Mutating a minibinder against KdsC

Our target is 3-deoxy-D-manno-octulosonate 8-phosphate phosphatase KdsC from Cycloclasticus sp.

Target sequence: MIELGDDFQQRAKDIKCVIFDVDGVLSDGKLFFDLNGQEYKSFHAQDGQGLKLLQQNGIDVAIISGRSSPIVDRRMKSLGINHIYQGQENKIAAFNDLLTKLKLNGNQVAHVGDDLPDLALMTRVRLAIAVNDANPSILPYCQGQTTRQGGHGAAREVCDSILAAQGKLNMAVKLFTDA

Starting binder: SAADALGAAVAAIFESDPDGPAEVFIDDDSDEPLELTILGHTVTAPGKSIAELTYDRERDELDVITYDHDDN

All structures and effects on binding are computed, and none has been tested experimentally.

Once Leu34Ala is introduced, the binder becomes a weaker one by prediction. Leu34, in its second strand, only grazes the target's Gln38, and alanine makes no steady target contact. So little is lost at the interface that the leucine may matter more for the binder's own fold.

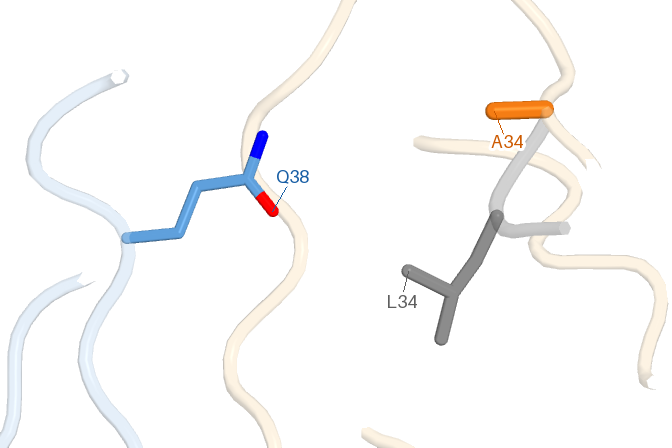
Leu34Ala beside target Gln38, with the old side chain in gray, the new one in orange and target residues in blue. Each close-up shows one of several predicted models, with close polar atoms joined by dashes; the description keeps to bonds found in a majority of the models.

When Tyr67Asn is introduced into the incumbent, our best design so far, predicted binding declines sharply. Tyr67, in the fifth strand, rests against Arg74 on a target helix. The mutant cannot be placed reliably, so we can only infer that small, polar asparagine is a poor substitute for a ring against arginine.

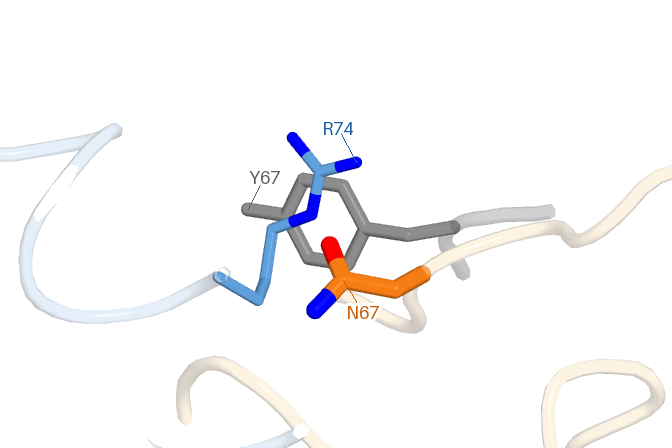
Tyr67Asn near target Arg74, with the mutant laid onto the earlier design's pose.

The computed binding call for Glu23Met is no change. Both residues, in the binder's first strand, hydrogen-bond backbone to backbone with target Phe43 and touch Ala45. Methionine trades the salt bridge to target Arg75 for packing against it, so the charge appears dispensable. We keep the incumbent.

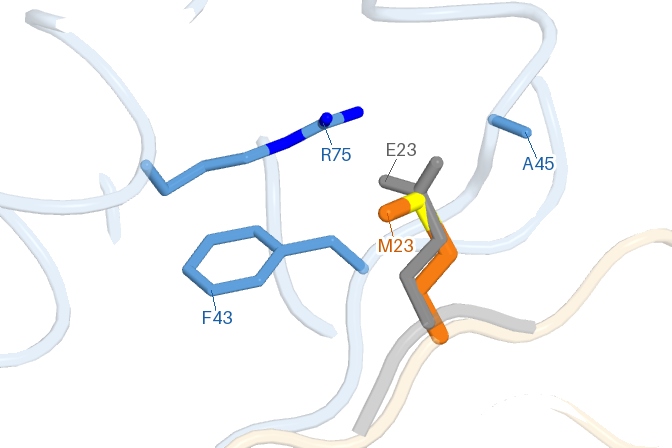
Glu23Met with target Phe43, Ala45 and Arg75.

Consider Phe25Gln, which is predicted to worsen binding greatly. Further along that strand, Phe25 pairs its backbone with target Lys41 and lays its ring against Phe43, Ile71, Arg74 and Arg75. With glutamine there is no trustworthy pose. The ring probably supplies a broad nonpolar face that an amide cannot.

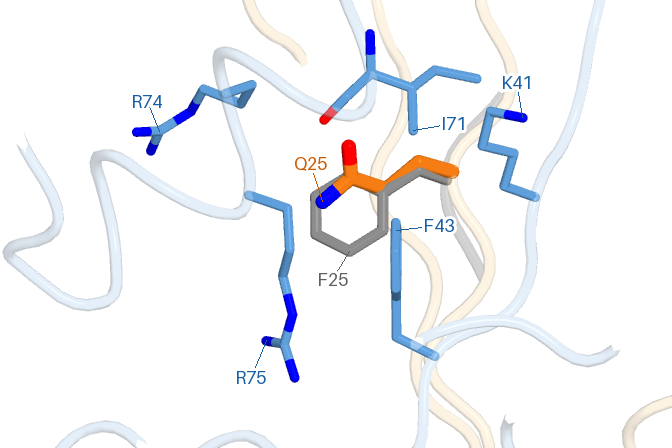
Phe25Gln with target Lys41, Phe43, Ile71, Arg74 and Arg75.

Introduced into the binder, Ile26Phe gives a modeled affinity that is compromised. Either side chain sits against target Tyr40. Elsewhere, binder Ala2 picks up target Leu35, while binder Asp28 loses its contact with Gln38. Perhaps the bulkier ring nudges the strand out of place.

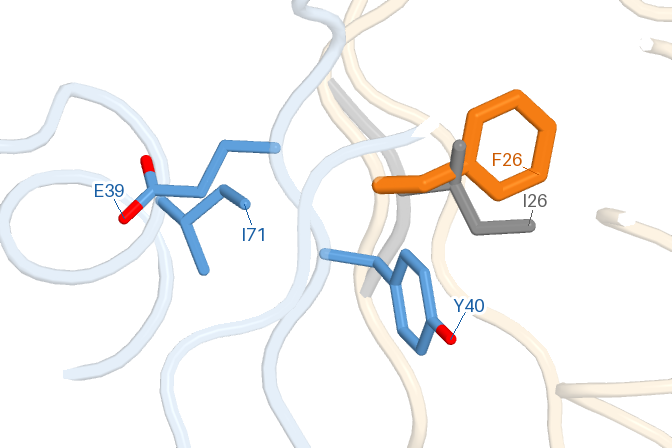
Ile26Phe with target Glu39, Tyr40 and Ile71.

Once Asp27Thr is introduced, the binder is expected to be neither tighter nor weaker. Asp27 pairs its backbone with target Glu39, despite their like charges, and touches Pro70 and Ile71. Threonine removes that repulsion, keeps the pairing and packs against Glu39 and Ile71, but gives up Pro70. Binder Leu6 also reaches target Gln38. The changes may cancel, and aspartate stays.

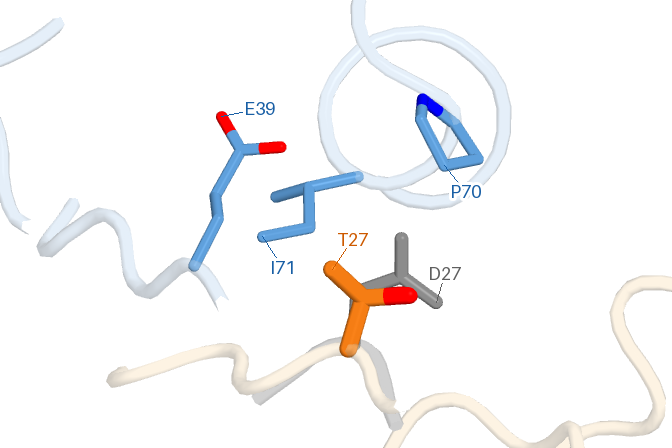
Asp27Thr with target Glu39, Pro70 and Ile71.

When Ala9Leu/Tyr67Phe is introduced into the incumbent, modeled binding declines. In the binder's first helix, leucine only brushes target Tyr40, as alanine does. Phe67 still lies against target Arg74, but binder Ile13 loses touch with Ser42. We cannot tell whether the added bulk or the missing hydroxyl is responsible.

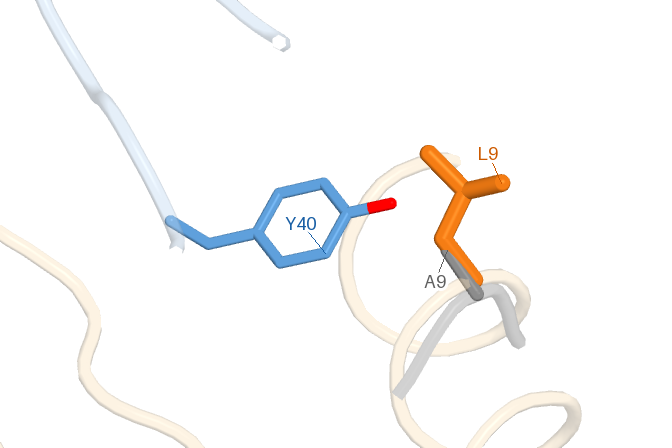
Ala9Leu beside target Tyr40.

The predicted binding call for Asp28Asn is a gain. At the end of the first strand, aspartate simply leans on target Gln38, whereas asparagine hydrogen-bonds to it. A neutral amide can both donate and accept hydrogen bonds, which plausibly suits a glutamine partner. This mutant becomes the incumbent.

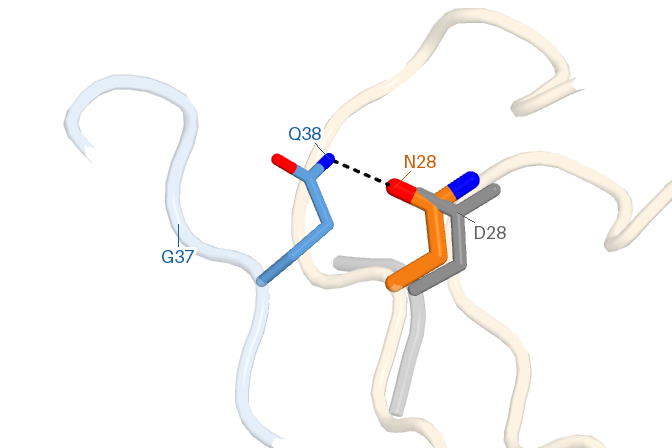
Asp28Asn with target Gly37 and Gln38.

Consider Asn28Met, which tends to worsen binding in the model. Methionine loses the hydrogen bond and scarcely reaches target Gln38. Around target Tyr40, binder Ile26 gains contact and Ala9 loses it. With both aspartate and methionine faring worse, the amide's hydrogen bond looks like the useful feature, and Asn28 stays.

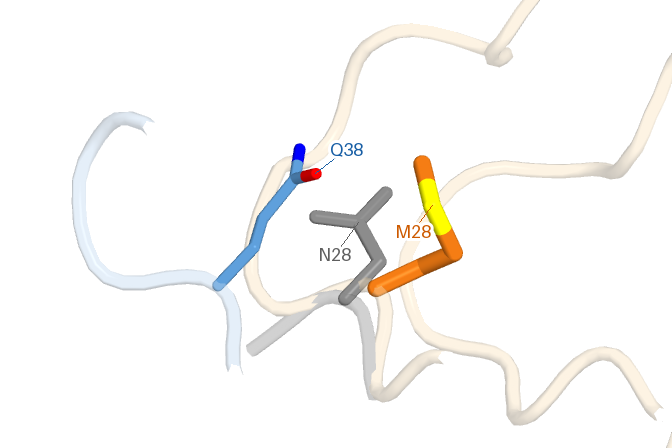
Asn28Met beside target Gln38.

Introduced into the binder, Phe25Glu gives a predicted affinity that is reduced. Glutamate keeps the backbone bond to target Lys41, touches Phe43, Ile71 and Arg75, and forms salt bridges with Arg74 and Arg75. Binder Glu52 also pairs with Arg74, and Asp29 settles against target Gly37. Opposite charges may explain why the penalty is milder than with glutamine, but they apparently cannot replace the ring.

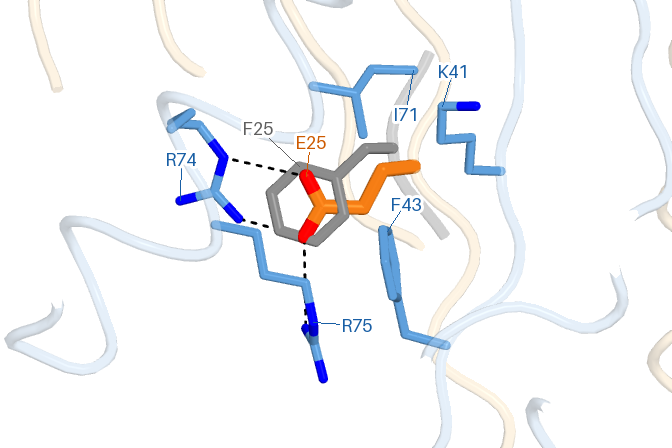
Phe25Glu with target Lys41, Phe43, Ile71, Arg74 and Arg75.

Once Ile13Gln/Glu23Val is introduced, the binder becomes a tighter one in the prediction. Gln13, in the first helix, retains isoleucine's packing against target Tyr40 and Ser42 and adds a hydrogen bond to Ser42. Val23 drops the Arg75 salt bridge but keeps the Phe43 backbone bond and the Ala45 contact. Binder Val24 now meets target Ser42, and binder Asp71 makes a backbone hydrogen bond with target Arg74. The new polar contact could help, as could valine's preference for strands, but neither mutation is tested alone. Both carry forward.

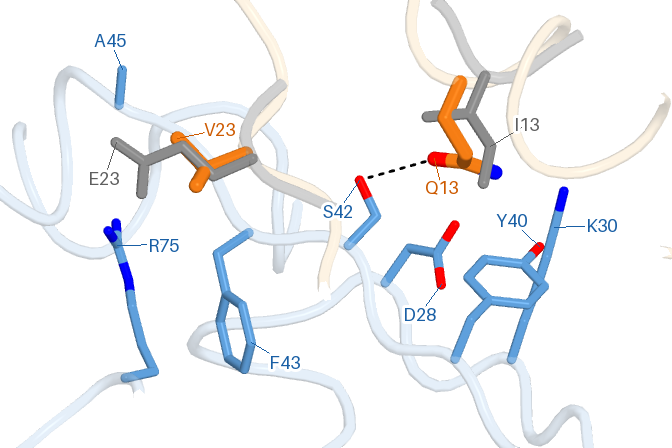
Ile13Gln/Glu23Val with target residues including Tyr40, Ser42, Phe43, Ala45 and Arg75.

When Ile50Val is introduced into the incumbent, computed binding holds steady. In the binder's fourth strand, both side chains pack against target Pro70 and Arg74, and in the mutant binder Asp27 touches Pro70 as well. A slightly smaller branched hydrophobe seems sufficient, though with no gain we keep isoleucine.

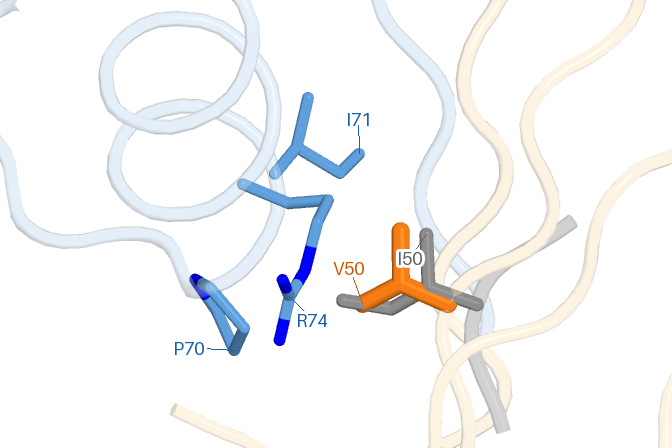
Ile50Val with target Pro70, Ile71 and Arg74.

The modeled binding call for Asp71Glu is no change. This loop residue, near the binder's C-terminus, loses its backbone hydrogen bond with target Arg74 and finds no lasting replacement. That bond presumably contributes little, and the incumbent stands.

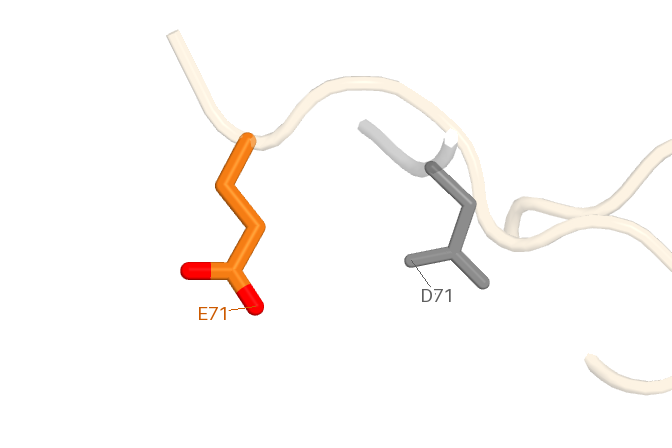
Asp71Glu, with the old binder laid onto the new pose and no target residue close enough to draw.

Consider Asp29Phe, which is expected to worsen binding. In the loop after the first strand, both residues touch target Gly37 and bond to its backbone, and phenylalanine also reaches Pro70. The contacts do not explain the loss, although aspartate often suits a turn better than a large aromatic does.

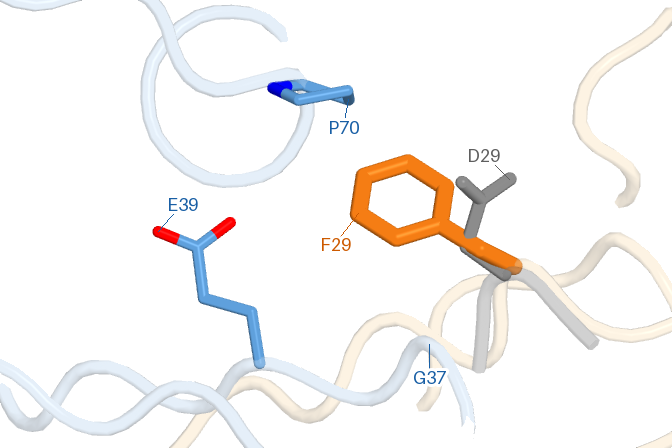
Asp29Phe with target Gly37, Glu39 and Pro70.

Introduced into the binder, Pro21Phe gives a computed affinity that is improved. In the loop before the first strand, proline touches target Ala45 and bonds to its backbone. Phenylalanine preserves this and spreads onto His44 and Gln46, probably covering surface that proline cannot reach. It joins the incumbent.

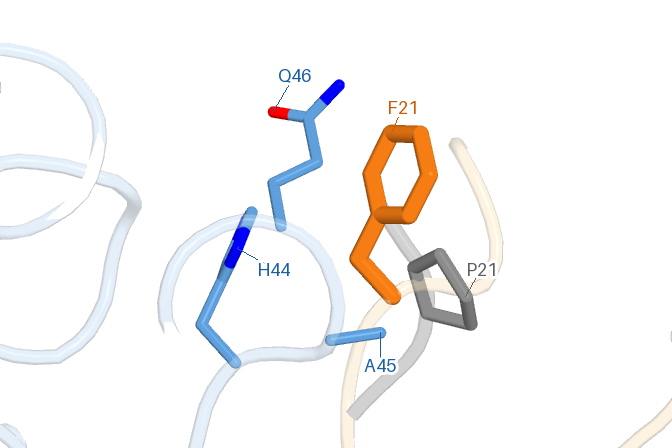
Pro21Phe with target His44, Ala45 and Gln46.

Once Ala22Val/Ile50Arg is introduced, the binder is predicted to become much weaker. Position 22, in the first strand, only skims target Ser42 and Phe43 with either residue. Arg50 largely loses isoleucine's packing against target Pro70 and Arg74, and brings a positive charge near that arginine. Binder Val24 gains contact with target Tyr40, and Tyr67 hydrogen-bonds to Arg74, without rescuing the mutant. Arg50 is the likelier cause, but we cannot separate the mutations, and neither is kept.

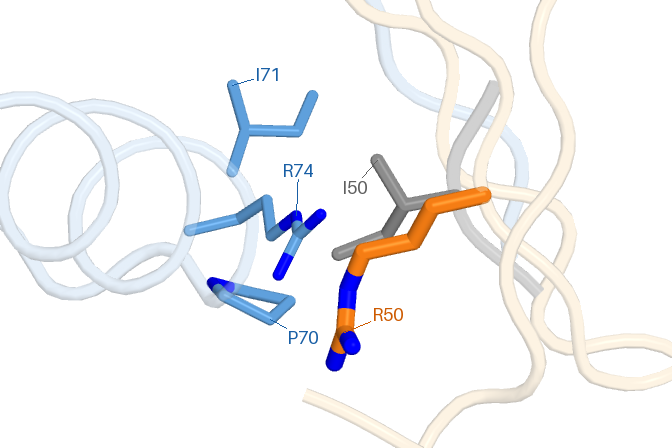
Ile50Arg with target Pro70, Ile71 and Arg74.

Our best design therefore carries Ile13Gln/Pro21Phe/Glu23Val/Asp28Asn. It is predicted to bind far better than the starting binder, with a confidently modeled interface.

Final binder: SAADALGAAVAAQFESDPDGFAVVFIDNDSDEPLELTILGHTVTAPGKSIAELTYDRERDELDVITYDHDDN

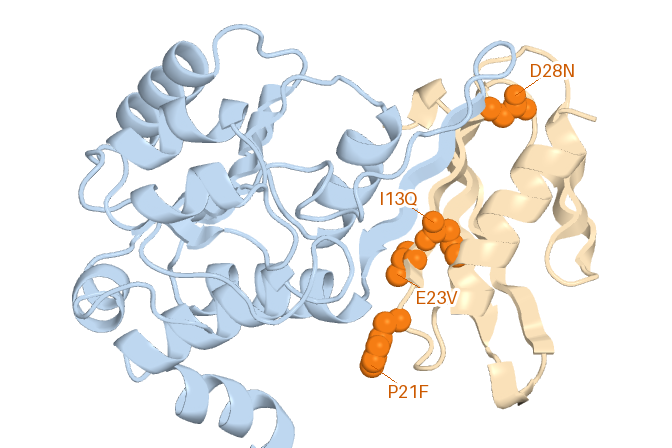
The final complex, with the target in pale blue, the binder in pale orange and side chains that differ from the start as orange spheres.

So what does this target want? The predictions favor a binder strand running along the target's own, with backbone bonds from binder positions 21, 23, 25, 27 and 29 to target Ala45, Phe43, Lys41, Glu39 and Gly37. At its center they favor Phe25, set against target Phe43, Ile71, Arg74 and Arg75. Beside it, Tyr67 covers target Arg74, and isoleucine or valine at 50 covers Pro70 and Arg74.

Toward the strand's ends, they favor an aromatic ring at 21, against target His44 and Gln46, and a small amide at 28, facing Gln38. The binder's first helix covers target Tyr40 through Leu6, Ala9, Val10 and Gln13, which hydrogen-bonds to Tyr40 and Ser42 in the final model. Gln13 is supported only together with Val23. Position 23 needs no charge, and 27 and 71 tolerate the modest swaps tried.

The predictions argue against replacing the rings at 25 or 67 with polar side chains, even when salt bridges form at 25. They also disfavor phenylalanine at 26 or 29, methionine at 28, alanine at 34 and, less certainly, arginine at 50.